# Designing a minibinder against RelE

Our target was the mRNA-degrading endonuclease RelE from Methylomagnum ishizawai.

Target sequence: MVTISPQAAIAIRSLLPQDRNRIEYQTHLLARFPDDEYILRHVQRLTGEKSTYLLRATPELRILFRYEQGETEVLDVVAHRRLEKMFYSVY

Starting binder: MSELDKKVAKIADPLYKLLGLNYSEEEKKEILEEAAKNPKAKFSKKDKMLINIFRKLRKYLKEKDEKKLARFILLAKALKAS

The predicted pose of the binder on its target:
């Protein structure tokens, strides 16, 4: 079962239609994690996290998700360039 | 060093190491002090990351905003992985 967090839902709704369609398709594929071979090739567990993973959904877009005991929660959807801006912005 | 700043450092230091920010304690102190003293100072890309991580963690810890704190930490790990 795949659930979408409020944060991720906001991020998905803000995407351009083409990206939104790709991301929605990829979140449906997460229902087959860890059994889907395509998803497994593009997934990485976060350092120091037991149950949190990053899916490289497109060349630019990342899906952050948690998986425990057959339950998947999509935590966030972020662009790589936006991650960089978040960490280099000094105000 | 304040109690808040000690708590910030405990969380920030593993993130710095994860992200390849290998600063000595003196370097971190010097950079953070310069950033606080001089709002127009120019910093390298890595120094900006050091400063921004410290300030965000300090803000969320001071505000006791556990959701934003947890999300920020996960996003730092996502940056490393991406």
């Amino acid at each position: 079962m795949v659930t979408i967090s409020p944060q991720a839902a906001i991020a998905i709704r803000s995407l351009l239609p083409q990206d939104r369609n790709r991301i929605e398709y990829q979140t449906h594929l997460l229902a087959r994690f860890p059994d889907d071979e395509y998803i497994l090739r593009h997934v990485q567990r976060l350092t120091g996290e037991k149950s949190t993973y990053l899916l490289r959904a497109t060349p630019e877009l990342r899906i952050l998700f948690r998986y425990e005991q057959g339950e998947t929660e999509v935590l966030d959807v972020v662009a790589h360039r936006r991650l960089e801006k978040m960490f280099y912005s000094v105000y | 060093m304040s109690e808040l700043d000690k708590k910030v450092a405990k969380i920030a230091d593993p993130l710095y190491k994860l992200l390849g920010l290998n600063y000595s304690e003196e370097e971190k102190k010097e950079i953070l002090e310069e950033a606080a003293k001089n709002p127009k100072a120019k910093f390298s890309k890595k120094d900006k990351m050091l400063i921004n991580i410290f300030r965000k963690l300090r803000k969320y810890l001071k505000e006791k905003d556990e959701k934003k704190l947890a999300r920020f930490i996960l996003l730092a790990k996502a940056l490393k992985a991406s």

Every structure and every change in binding here was predicted by computer, not measured.

## Along the binder's helix 4

We began with L74N, which was predicted to impair binding. The binder's Leu74 had rested against the target's Glu49 and Leu64. Asparagine still reached Leu64 and traded Glu49 for Leu46, while the binder's Ser82 lost its hydrogen bond to the target's His80. A polar amide was probably a poor match for those leucines.

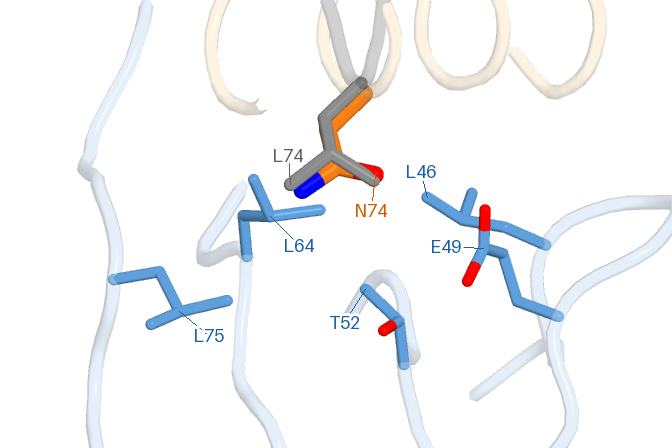
L74N, with the old side chain in gray, the new in orange, and target residues including Leu46, Glu49 and Leu64 in blue. Here and below, any dashes link polar atoms that lie close in one sampled model; the text follows the consensus of the predictions, so the two can differ.

The A76S candidate's predicted affinity sank below that of the current lead, still our starting design. Both alanine and serine touched the target's Phe87, but the binder's Asn52 lost a hydrogen bond to the backbone of the target's Met86. Burying a hydroxyl against an aromatic ring may have been costly.

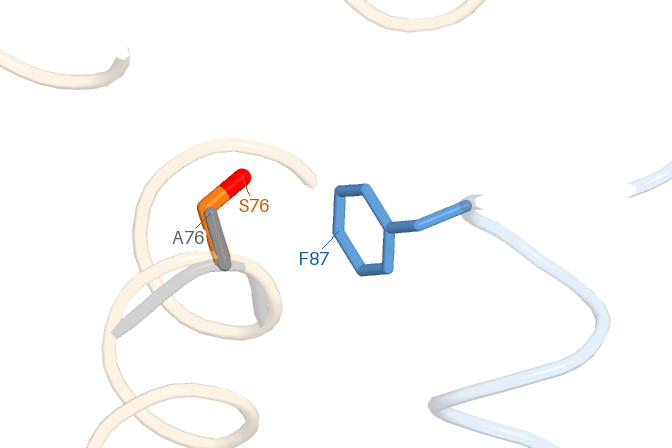
A76S beside the target's Phe87.

With R71Y, the binder was expected to bind about equally well. Arginine had formed a salt bridge with the target's Asp76, close to the like charge of its Arg82. Tyrosine instead hydrogen-bonded to the target's Gln7 and Asp76. Those bonds, and relief from repulsion, plausibly made up for the bridge.

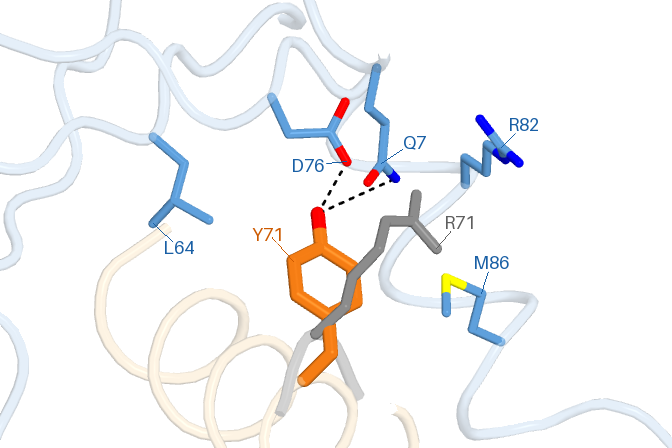
R71Y among the target's Gln7, Asp76 and Arg82.

Edited by R55V/A81N, the binder was modelled to bind less strongly. Its Arg55, on helix 3, had only grazed the target's Val90 and Tyr91, and valine made no lasting contact. Asn81 added hydrogen bonds to the target's Thr47. The contacts did not explain the decline, and neither substitution was tested alone.

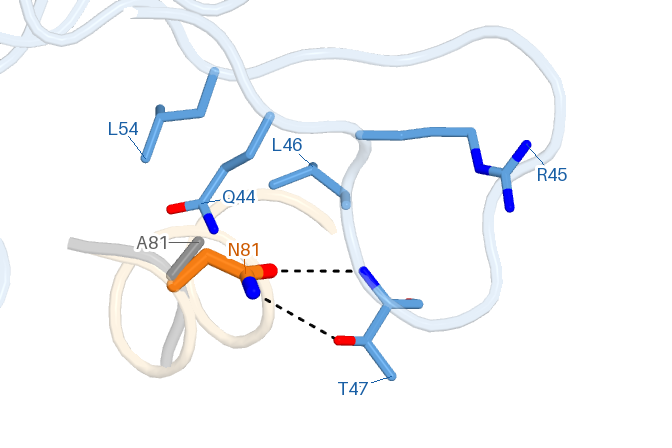
A81N near the target's Gln44, Leu46 and Thr47.

R55I/K77E/L79N brought a large predicted impairment, and the binder could not be placed reliably. Its Lys77 had formed a salt bridge with the target's Glu49, and its Leu79 had nestled against the target's Leu83, Glu84 and Phe87. Reversing that charge and making a hydrophobic contact polar were both plausible causes.

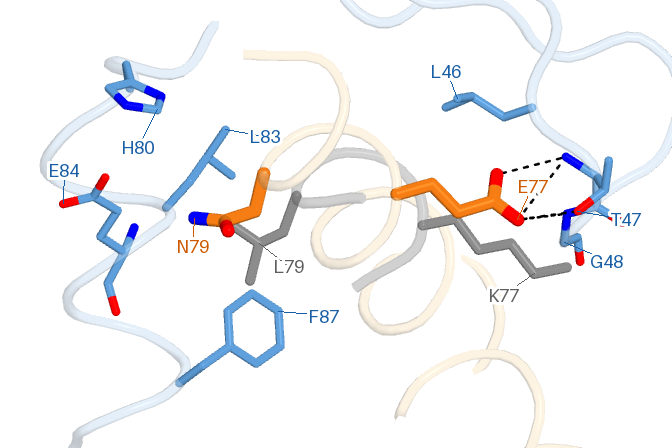
K77E and L79N with target residues including Leu46, Thr47, Leu83 and Phe87.

## Where helices 3 and 4 meet the target's C-terminal segment

The computed affinity of N52D/R55E/K77E fell far below the current lead's. Asp52 lacked asparagine's hydrogen bonds to the backbone of the target's Met86 and Phe87, bonding to Ser89 instead, and Glu55 found no steady partner. Glu77 held the target's Thr47 loop but lost the bridge to Glu49. That made K77E a suspect again, though never an isolated one.

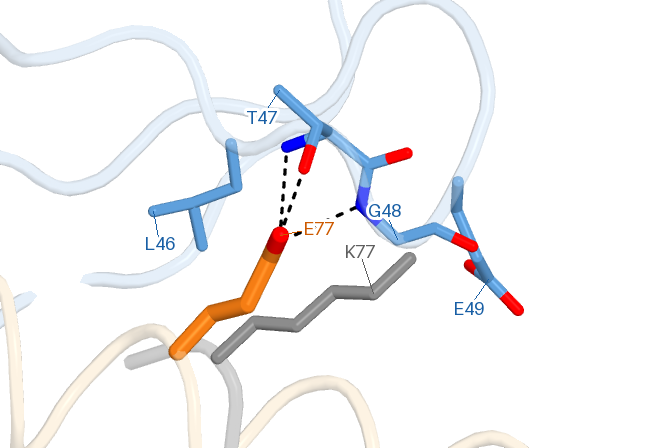
K77E beside the target's Leu46, Thr47, Gly48 and Glu49.

With N52A, the binder was predicted to bind about as well as before. Alanine gave up those same backbone hydrogen bonds but stayed against the target's Phe87, while the binder's Arg55 gained a bond to the backbone of the target's Val90. Apparently the asparagine's bonds were replaceable.

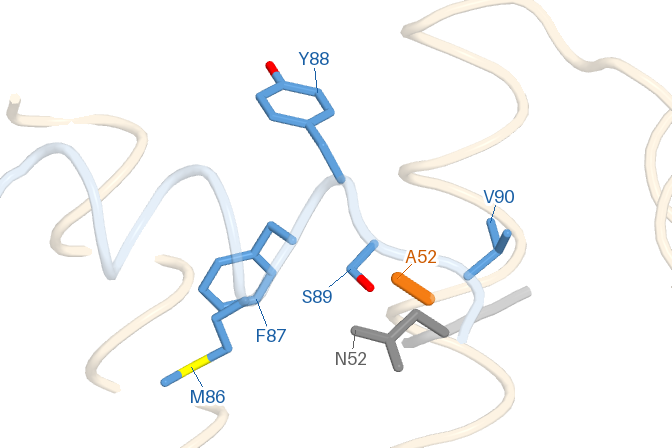
N52A alongside the target's Met86 through Val90.

Carrying L18V/L74K/L75I, the binder was expected to bind far less strongly, and no trustworthy arrangement of the complex emerged. In the current lead, Leu18 touched the target's Thr47, Leu74 its Glu49 and Leu64, and Leu75 its Leu83, Met86 and Phe87. A charge at 74 or altered branching at 75 could have disrupted that packing, but the effects could not be separated.

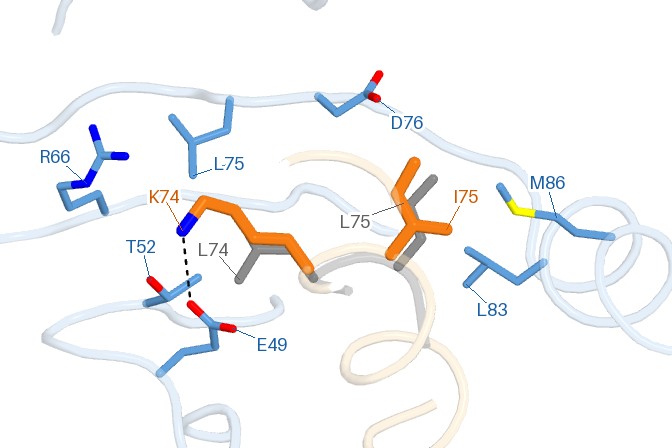
L75I and L74K with target residues including Glu49, Thr52, Leu83 and Met86.

For L79Y, the prediction was impaired binding. Like leucine, tyrosine lay against the target's Leu83, Glu84 and Phe87, although Phe87 exchanged a contact with the binder's Leu75 for one with its Met49. At this point, either the bulkier ring or its hydroxyl might have been responsible.

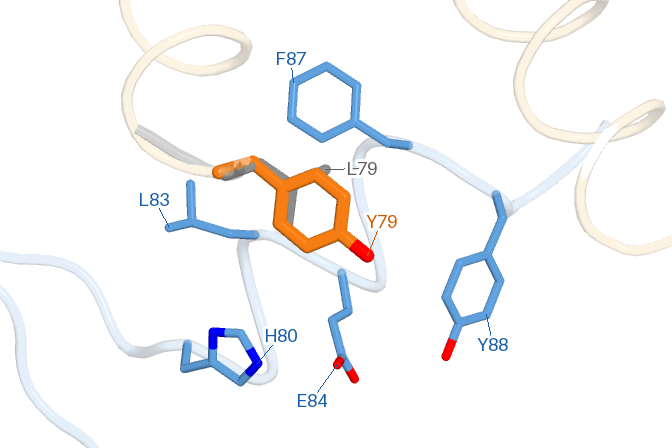
L79Y facing the target's Leu83, Glu84 and Phe87.

The M49L/L79F candidate's predicted affinity rose above the starting design's, making it the current lead. Phe79 kept leucine's partners and also reached the target's His80 and Tyr88. On helix 3, Leu49 touched the target's Phe87 as well as Tyr88, methionine's partner. A nonpolar ring seemed to suit this largely hydrophobic target helix, although the two substitutions had to share the credit.

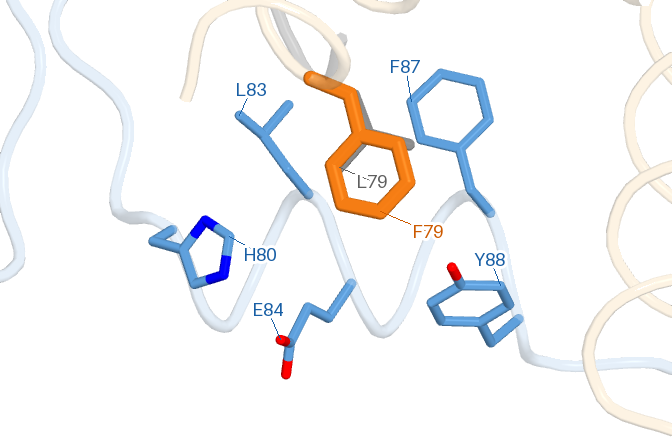
L79F with the target's His80, Leu83, Glu84, Phe87 and Tyr88.

## Around the target's Thr47 loop and C-terminal helix

With L18E added, the binder was computed to bind better, and this became the current lead. On helix 1, leucine had leaned on the target's Thr47, whereas glutamate merely brushed Thr47 and Gly48. Elsewhere, the binder's Ala78 met the target's Leu54, and some helix 3 contacts dropped away. Perhaps this edge suited a water-loving side chain, but the contacts offered no clear explanation.

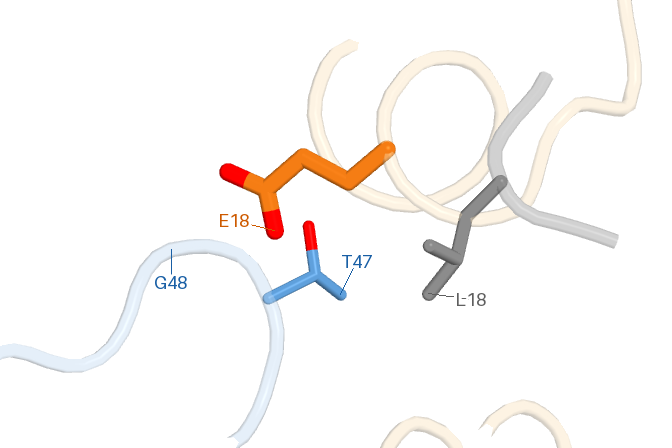
L18E near the target's Thr47 and Gly48.

Once N52Q/A76S/A81K was introduced, the binder was predicted to hold the target less strongly. Gln52 bonded to the backbone of the target's Met86 and Ser89 instead of Phe87, and Lys81 added contact with the target's Leu46. Ser76 again put a hydroxyl beside the target's Phe87. Having been unfavorable alone, it may have contributed here too.

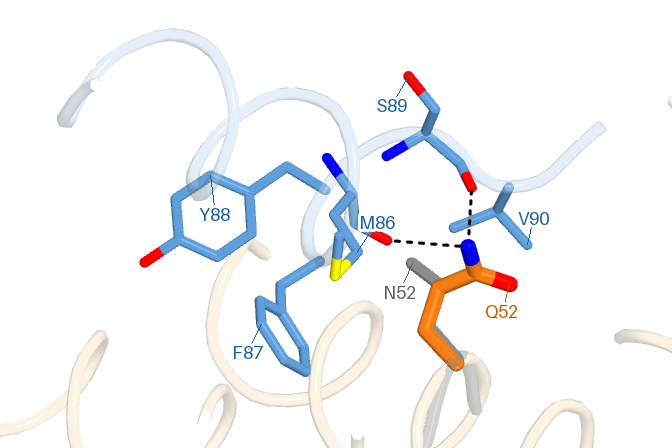
N52Q beside the target's Met86, Phe87 and Ser89.

F79Y/A81Q came out as a large computed impairment. Tyr79 retained all of phenylalanine's partners, and Gln81 made new hydrogen bonds to the target's Gln44, Arg45 and Thr47, while losing a backbone bond to its Arg56. Polar groups must shed water to form such bonds, so a busier interface need not have been a more favorable one.

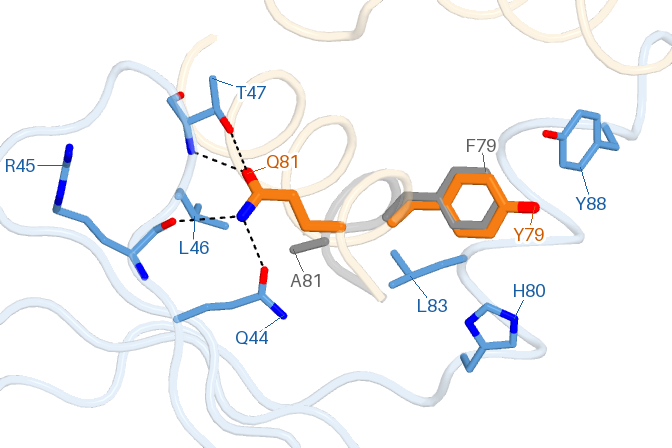
F79Y and A81Q with target residues including Gln44, Thr47, His80 and Tyr88.

## From the binder's scaffold back to helix 4

The modelled affinity of L32V/K56G/E63Q climbed above the current lead's, and all three substitutions were carried forward. Position 32 lay on the binder's helix 2, and 56 and 63 on helix 3. None made sustained contact with the target before or after. A subtle adjustment of the binder's fold was possible, but the contacts could not tell us.

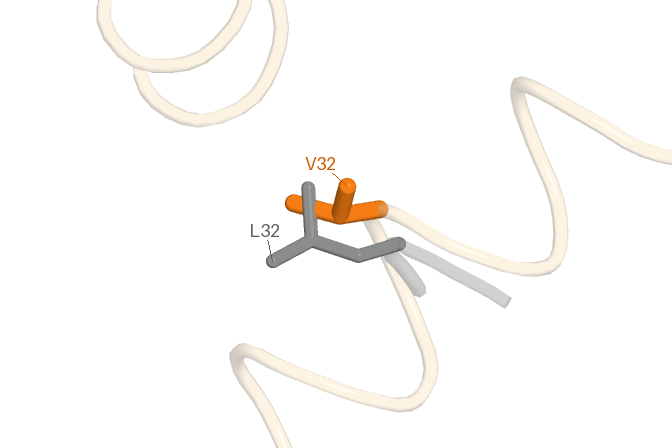
L32V, with no target residue close enough to be drawn.

With K45L, the binder was expected to bind about equally well, so the current lead stayed. Both side chains reached from helix 3 to the target's Tyr88. Lysine had presumably been using its hydrocarbon stem there, a job leucine could also do.

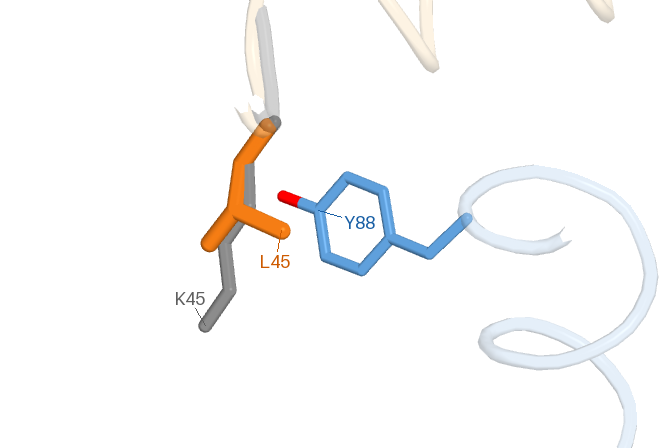
K45L next to the target's Tyr88.

Edited by L49K/A81D/S82Q, the binder was predicted to bind less strongly. Lys49 replaced leucine's packing against the target's Phe87 with a hydrogen bond between backbones. Asp81 bonded to the target's Thr47, and the binder's terminal residue switched from the target's Arg62 to its His80. Lost nonpolar packing or the new charges may have outweighed those bonds.

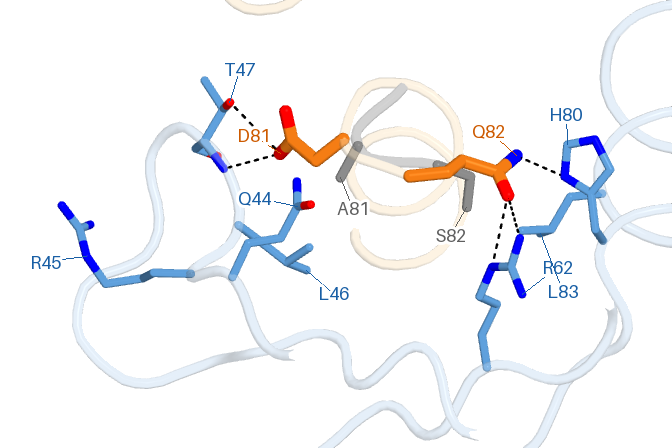
S82Q and A81D with target residues including Gln44, Thr47, Arg62 and His80.

F79Y by itself produced a large predicted impairment. Tyrosine touched the same target residues as phenylalanine, while the binder's Ala78 lost contact with the target's Leu54. Here the only chemical difference was a hydroxyl. Together with the earlier tyrosine candidates at 79, this suggested that the site accepted a ring but penalized a polar tip, through crowding or burial.

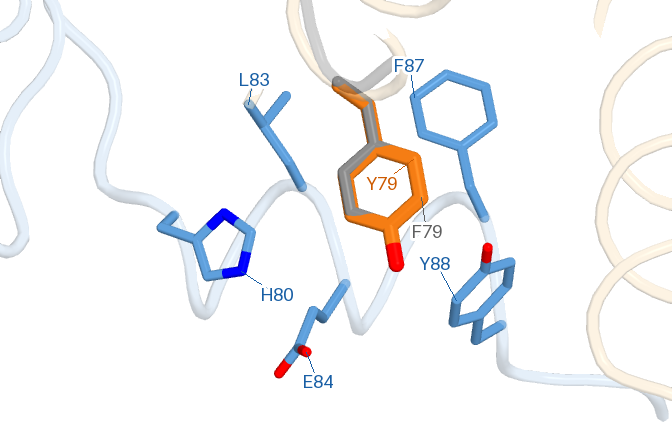
F79Y among the target's His80, Leu83, Glu84, Phe87 and Tyr88.

The L49F/R71W candidate's computed affinity stayed about level with the current lead's, and neither substitution was kept. Phe49 remained against the target's Phe87 and added a backbone hydrogen bond. Trp71 gave up the salt bridge but spread across the target's Gln7, Leu64, Leu75 and Asp76. Broader packing may have balanced the lost charge pair.

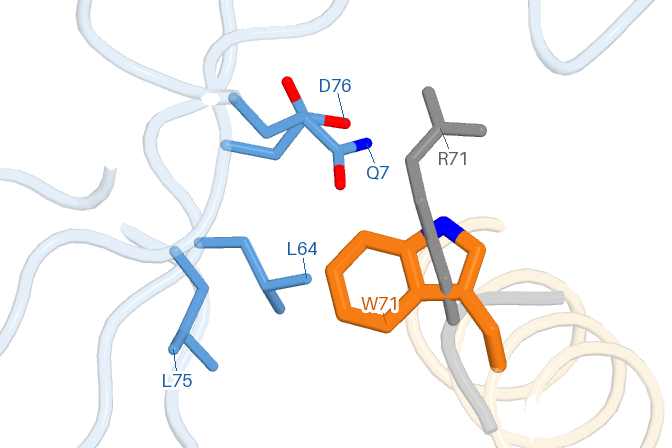
R71W with the target's Gln7, Leu64, Leu75 and Asp76.

## The interface as a whole

The best design carried L18E/L32V/M49L/K56G/E63Q/L79F. It was predicted to bind far better than the starting design, with a confidently modelled interface.

Final binder: MSELDKKVAKIADPLYKELGLNYSEEEKKEIVEEAAKNPKAKFSKKDKLLINIFRGLRKYLKQKDEKKLARFILLAKAFKAS

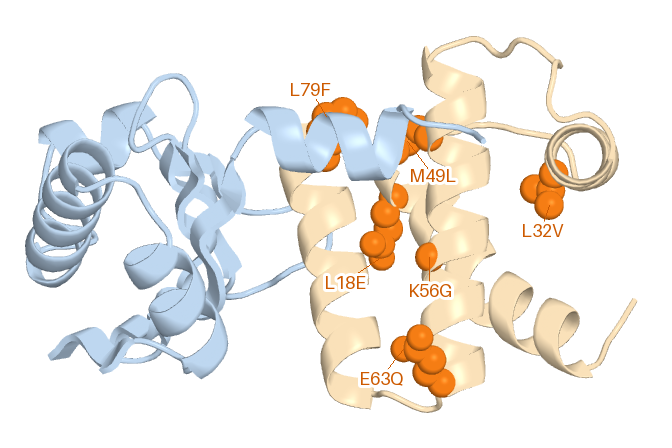
The final complex, with the target in pale blue, the binder in pale orange, and side chains that differ from the start as orange spheres.

So what did this target want? The predictions favored a nonpolar surface around its Phe87, supplied by the binder's Leu49, Ile53, Phe72, Leu75, Ala76 and Phe79. The clearest preferences were phenylalanine over tyrosine at 79, alanine over serine at 76, and, beside the target's Leu64, leucine over asparagine at 74. Keeping the binder's Lys77 opposite the target's Glu49 also looked favorable, though that evidence came only from combined substitutions.

Other binder positions were more forgiving: 45 accepted leucine, 52 alanine, and 71 an aromatic ring. At the edge, glutamate was favored over leucine at 18, and Val32, Gly56 and Gln63 helped as a group from outside the interface.

Every candidate with a larger polar residue in place of the binder's Ala81 fared worse, always alongside other substitutions. Above all, the predictions favored keeping polar groups off the hydrophobic face of helix 4, and extra hydrogen bonds at the rim were no reliable route to improvement.